A binder for this site on a group I intron endonuclease from Kurthia faced a mixed chemical problem. Hydrophobic side chains lay among charged and polar ones, and covering them meant replacing the hydrogen bonds that the polar groups made with water. All structures and binding outcomes here were computational predictions, not measured results.

The target sequence: MDHRKELKEQYKEIKIEAGIYTITNTQSGDVYVGELNNLKRLNGIQFQLKTNTHNIKKLQADWNELGEGGFKFEVIEVIKQPETGYFDMKKELEKRQLHWIEQLSPAYNA

The starting antibody Fv: VH: QVQLQESGPGLVKPSQTLSLTCSFSGFSISTDFTAVGWIRQPSGKGLEWLAHISPRDKKGYNPSLKSRLTISKDTSKNQVSLKITSVTAADTAVYFCARESAPLEYEASWGQGTLVTVSS VL: DIQMTQSTSSLSASVGDRVTITCRASQSIGDDLNWYQQKPGKAVKLLIYWASNLQSGVPSRFSGSGSGTDYTLTISSLQQEDFATYFCQQFKNGLFTFGQGTKLEIK

Computed backbone of the complex, before any changes:
Amino acid sequence: MDHRKELKEQYKEIKIEAGIYTITNTQSGDVYVGELNNLKRLNGIQFQLKTNTHNIKKLQADWNELGEGGFKFEVIEVIKQPETGYFDMKKELEKRQLHWIEQLSPAYNA
Amino acid sequence: QVQLQESGPGLVKPSQTLSLTCSFSGFSISTDFTAVGWIRQPSGKGLEWLAHISPRDKKGYNPSLKSRLTISKDTSKNQVSLKITSVTAADTAVYFCARESAPLEYEASWGQGTLVTVSS
Amino acid sequence: DIQMTQSTSSLSASVGDRVTITCRASQSIGDDLNWYQQKPGKAVKLLIYWASNLQSGVPSRFSGSGSGTDYTLTISSLQQEDFATYFCQQFKNGLFTFGQGTKLEIK
């Protein structure tokens, strides 16, 4: 009977934000541009890197050498969903990720 | 709600292959940000990691035991299995499966464990 | 191969005490460290993840600190239910090792 835990679960759902993020190797300046339909899942990206299961091989190799202290995570765009009308979040995330890839020429996305 | 349940033979004779199955509910092993692994604990001793499996064929094995271990998954059955070949009395332990996951917050959930005794 | 050492195998304390349990890695592991609680007949419970993050649902009297090779788990005011065995666990690069455990007993 933990009503506080139930309330926390409701608040987590209310605050779901989608967006575009970067991971920057602070020694090389190399960048990865990613997207998430829930930016709280950045912990999941860190989990992949920490457990050697990330799918970008060069990023994973650099992480294994430098560790977390050699990288910076940033949210660079939060995508807002309109209150009314049709909105395809998956397509919008793809569009915004491509935009940032074009702007930043990220080495880890190559 | 995440639940994990180990099943195994209880008693295994030396030199045989020990087979363990972790059956779980509340998640899928095909989802990113998830791993399922096996840990054992001999009576009165510490915990020893054996192996884990993640989506997309990423597997890890304890290097000191790697030649005897095989981990596999059956996504459609929500199961992860471990085989240990050529068992000896040193393999007598409680065997746990555990899930790690970080879709939002990092979480770890362990099963209750199953005792396996290696005896002639 | 990274070894984890919990130099104290057993610790006696009273309810209300501040308790510190230590763990040392044989090489730098950054924040790739978790703390677990084990009680007989119970599932192992995660307390602290990535060195210092308190798991949801764990009382705030538990805290973790440290980086590099030296880590501590602190219980600021020991409660009756805290008598258990505590393990650190490193997972650098997806390879896992545990400390030997520290059993916390009632004094």

Binder residues are labelled HC (heavy chain) or LC (light chain) and numbered sequentially along each chain, without an antibody numbering scheme. Each candidate was compared with its parent, the best design up to that point.

## Candidate 1: LC position 50

The substitution W to R at LC position 50 replaced a ring that lay against target N43, Q46, F47 and K50. The model suggested that it might make the binder less potent, and the parent was kept. No reliable pose emerged, but arginine probably could not reproduce the ring's broad contact.

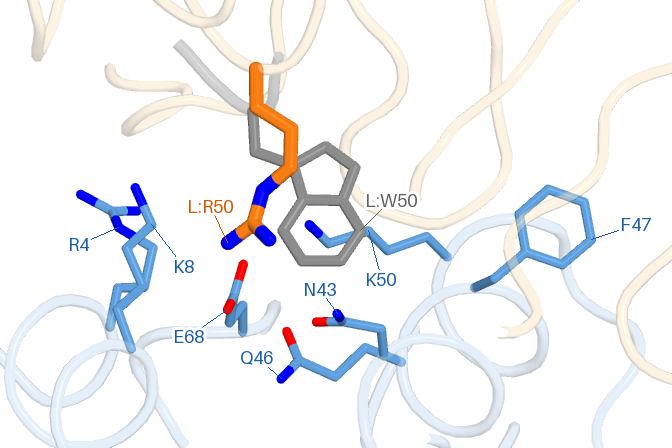
W to R at LC position 50, with the old side chain gray, the new one orange, and target residues including N43, Q46, F47 and K50 blue. Throughout, dashed lines are the polar contacts of just the one model drawn; some don't hold up in repeat predictions, and the text doesn't count them.

## Candidate 2: LC position 91

F to T at LC position 91 changed a residue resting on target K50. This variant was a weaker predicted binder than the parent and was dropped. Its placement was uncertain, though threonine may have been too short to cover the lysine's hydrocarbon stem.

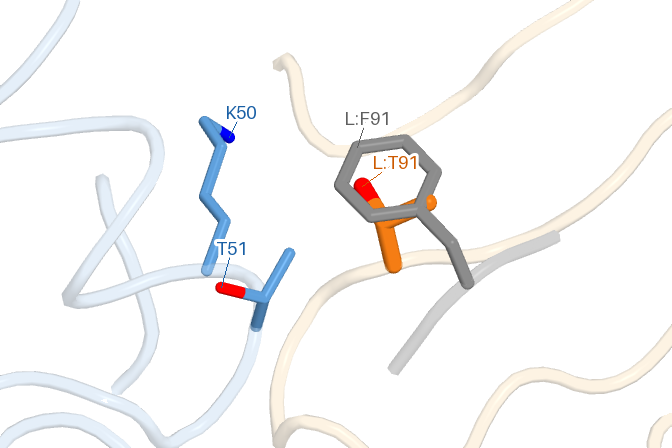
F to T at LC position 91, with target K50 and T51.

## Candidate 3: HC position 33

F to V at HC position 33 altered a contact with target R41, G44, I45 and Q48. Were it adopted, the target was expected to be held more weakly, so the parent stayed. The model settled on no pose. Valine, although hydrophobic, presumably lacked the reach to span this patch.

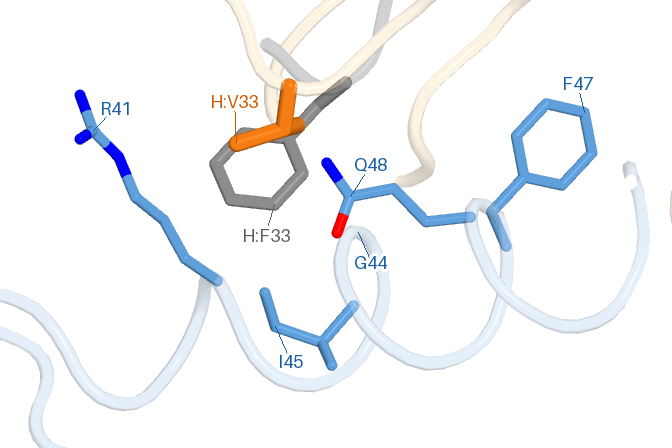
F to V at HC position 33, with target R41, G44, I45, F47 and Q48.

## Candidate 4: HC position 100

E to I was tried at HC position 100, where glutamate leaned on target F47. Modelled binding held about steady, and the parent was retained. Isoleucine touched the same ring. HC H52 gained a hydrogen bond to the target T51 backbone and HC E105 a salt bridge with target R41, while HC A102 and HC L104 lost contacts. These changes may have cancelled out.

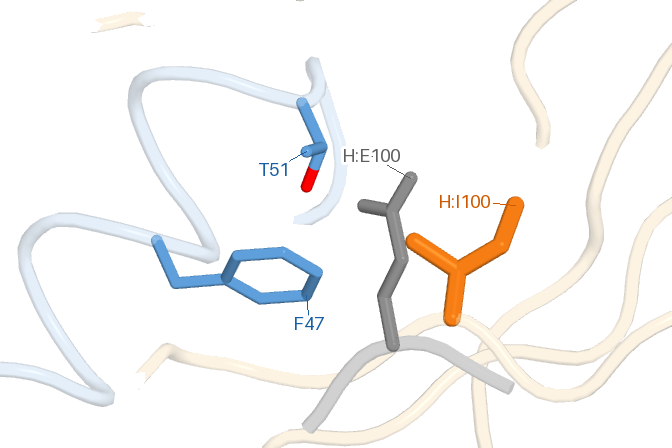
E to I at HC position 100, with target F47 and T51.

## Candidate 5: LC position 31

D to Y at LC position 31 replaced an aspartate that formed a salt bridge with target K50 and sat near the like-charged target E68. The prediction was for less potent binding, and tyrosine was set aside. Without a dependable pose, one could only infer that the large ring fitted poorly.

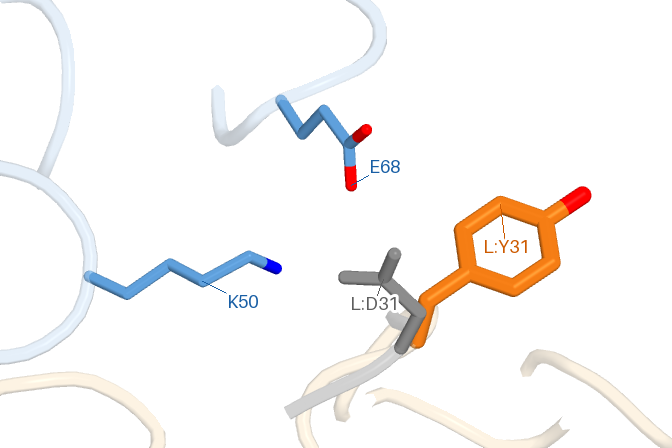
D to Y at LC position 31, overlaid on the parent's pose, with target K50 and E68.

## Candidate 6: LC position 31

D to S at LC position 31 replaced the same aspartate beside target K50 and E68. This variant was a stronger predicted binder and became the parent. Serine hydrogen-bonded to both residues, and new hydrogen bonds linked the backbones of LC W50 and LC N93 to target R4 and K50, respectively. A small, neutral hydroxyl probably relieved the repulsion while serving both charges.

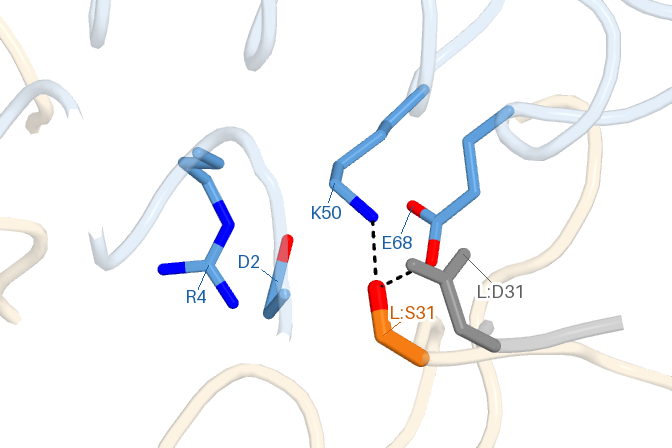
D to S at LC position 31, with target D2, R4, K50 and E68.

## Candidate 7: LC position 91

F to Y at LC position 91 added a hydroxyl to the ring touching target K50. With it, the model indicated, the target would be held far more weakly, so phenylalanine remained. No trustworthy pose was found. The hydroxyl may have lacked room or a hydrogen-bonding partner.

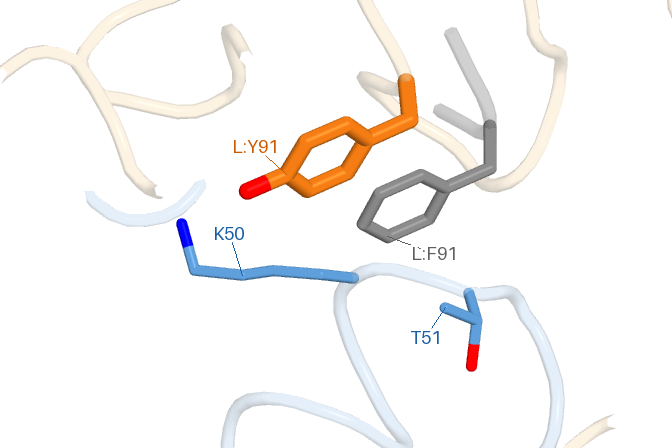
F to Y at LC position 91, with target K50 and T51.

## Candidate 8: HC position 103

P to G was tried at HC position 103, where proline only grazed target K40, R41 and G44. Computed binding rose, and the substitution was carried forward. Glycine merely brushed target R41 and N43, while LC D32 gained packing against target K50 and HC L104 lost a backbone hydrogen bond to target N43. These contacts did not clearly explain the gain, though a freer backbone may have let the loop settle.

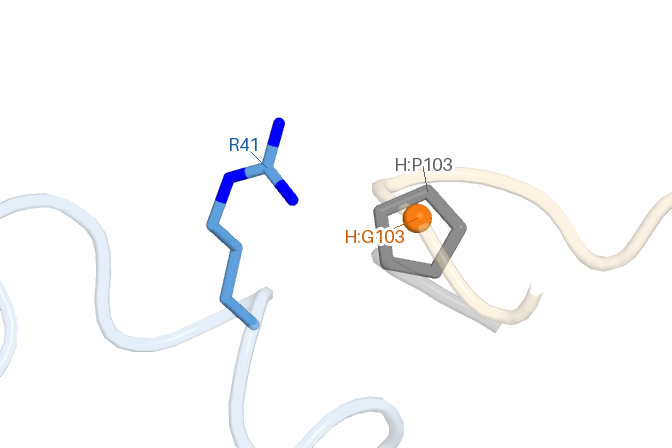
P to G at HC position 103, with target R41.

## Candidate 9: LC position 91

F to D at LC position 91 exchanged the ring against target K50 for an acid. It was predicted to render the binder far less potent and was not kept. The binding geometry was unresolved, but any attraction to the lysine apparently could not repay the lost nonpolar contact.

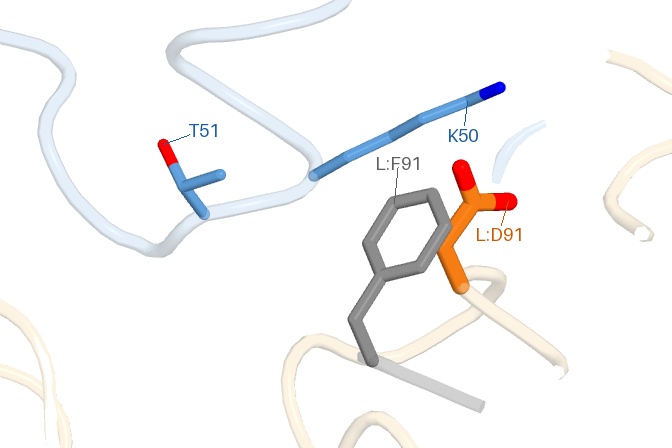
F to D at LC position 91, with target K50 and T51.

## Candidate 10: LC position 30

G to T at LC position 30 added a side chain where glycine had faintly contacted target E68. The variant was a far weaker binder in the model, and the parent stood. Threonine only skimmed target K50 and E68, and neighbouring LC S31 lost its hydrogen bonds to both. Glycine probably permitted the backbone shape that aimed that serine.

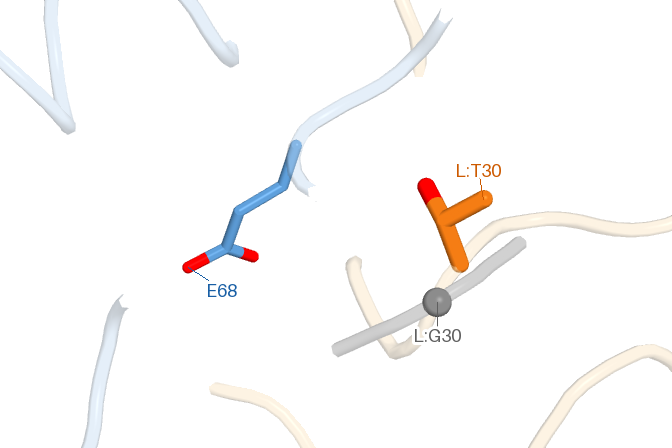
G to T at LC position 30, with target E68.

## Candidate 11: HC position 106

Y to R at HC position 106 replaced a tyrosine that, in this parent, lightly touched target F47. Had it been adopted, the predicted hold on the target would have been far weaker. No pose was convincing, and so light a contact hardly explained the size of the loss. A charge may have been costly beside the hydrophobic ring.

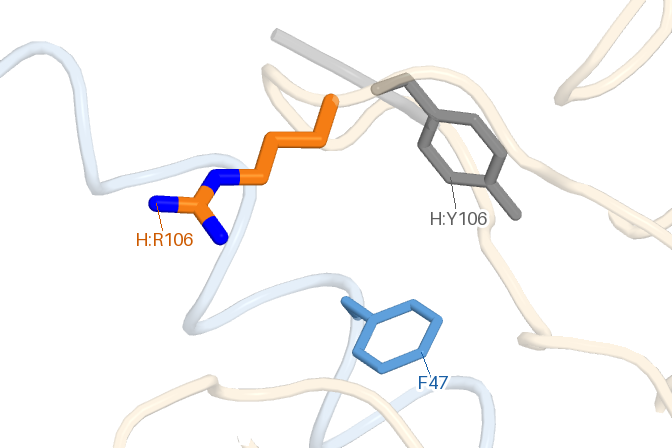
Y to R at HC position 106, overlaid on the parent's pose, with target F47.

## Candidate 12: LC position 91

F to V was tried at LC position 91, where the ring met target K50. Modelled binding dropped steeply, leaving the parent in place. The complex could not be positioned with confidence. Since threonine, tyrosine and aspartate also fell short, the site seemed to need both phenylalanine's shape and its nonpolar character.

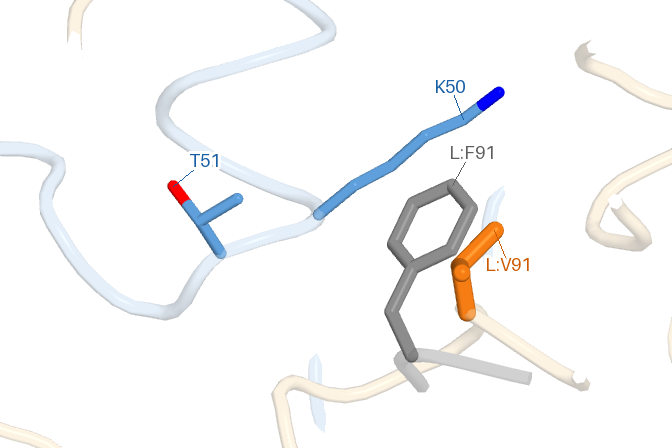
F to V at LC position 91, with target K50 and T51.

## Candidate 13: HC position 104

L to E at HC position 104 replaced a leucine that now lay against target R41. The model suggested a more potent binder, which became the parent. Glutamate hydrogen-bonded to target N38 and nestled against target N38 and K40. An acid likely suited this polar, positively charged loop, although no salt bridge appeared.

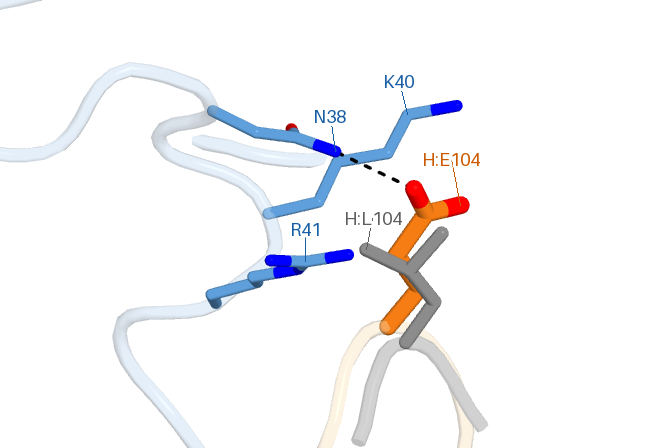
L to E at HC position 104, with target N38, K40 and R41.

## Candidate 14: LC position 53

N to Y at LC position 53 changed an asparagine hydrogen-bonded to target K8. The variant was computed to be a weaker binder and was passed over. Tyrosine made no lasting target contact, so a useful polar bond had probably gone unreplaced.

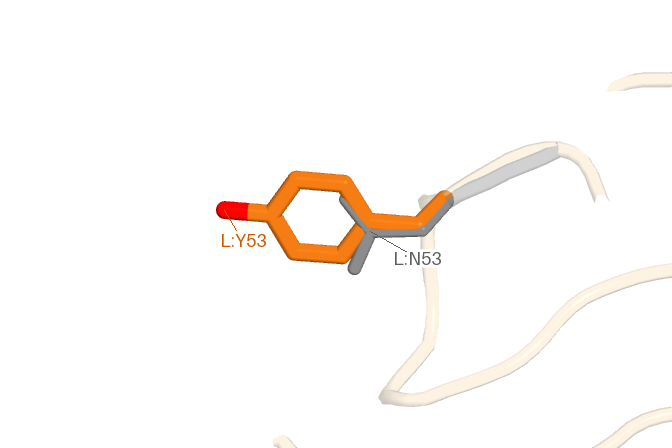
N to Y at LC position 53, with the parent overlaid on the new pose and no target residue near enough to draw.

## Candidate 15: LC position 31

S to H at LC position 31 replaced a serine then hydrogen-bonded to target R4, K50 and E68. Were it adopted, the target was expected to be held about equally tightly, and serine stayed. Histidine lay against target E68 and hydrogen-bonded to it through side chain and backbone. This polar ring, smaller than tyrosine's, perhaps offset the lost partners with added packing.

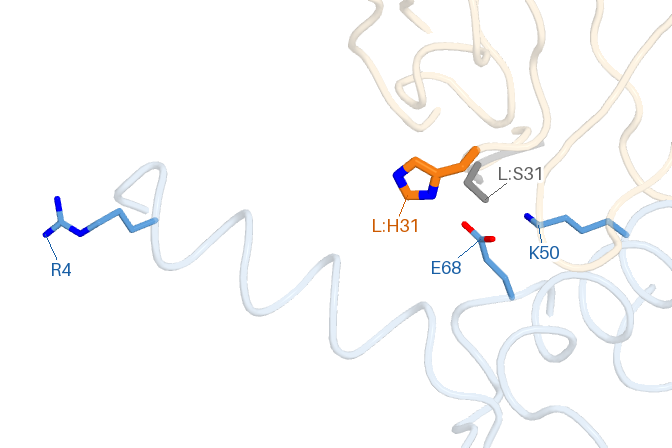
S to H at LC position 31, with target R4, K50 and E68.

## Candidate 16: HC position 35

A to L was tried at HC position 35, where alanine contacted target F47. Predicted binding rose, and leucine was kept. It touched target T51 as well as F47, probably filling spare room beside the ring with nonpolar surface.

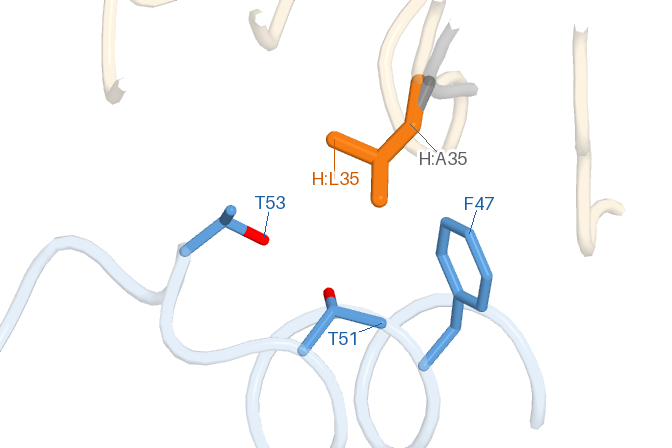
A to L at HC position 35, with target F47, T51 and T53.

## The resulting design

Candidate 16 was the best overall, with a confidently modelled interface and far better predicted binding than the start. It carried D to S at LC position 31, P to G at HC position 103, L to E at HC position 104 and A to L at HC position 35.

Its sequence: VH: QVQLQESGPGLVKPSQTLSLTCSFSGFSISTDFTLVGWIRQPSGKGLEWLAHISPRDKKGYNPSLKSRLTISKDTSKNQVSLKITSVTAADTAVYFCARESAGEEYEASWGQGTLVTVSS VL: DIQMTQSTSSLSASVGDRVTITCRASQSIGSDLNWYQQKPGKAVKLLIYWASNLQSGVPSRFSGSGSGTDYTLTISSLQQEDFATYFCQQFKNGLFTFGQGTKLEIK

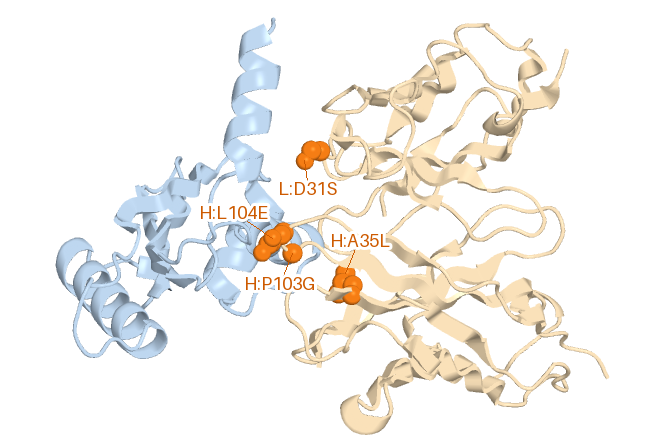
The whole final complex, with the target pale blue, the binder pale orange and side chains that differ from the start as orange spheres.

## What the target wanted

The predictions favored aromatic and nonpolar cover for the target helix from N43 to T51. HC F33 and LC W50 spanned broad patches, LC F91 lay on target K50 and T51, and HC L35 and HC Y106 met target F47. HC A102 added a backbone hydrogen bond to target G44, while HC position 100 accepted glutamate or isoleucine.

Around that core, they favored matched polar groups: LC D32 paired with target K50, serine or histidine at LC position 31 beside target E68, asparagine at LC position 53, and glutamate at HC position 104 beside target N38 and K40. Glycine was preferred at LC position 30 and HC position 103, probably for backbone freedom.

The changes to avoid, by these predictions, were shrinking or charging the aromatic contacts, adding even a hydroxyl to LC F91, and placing aspartate or tyrosine at LC position 31.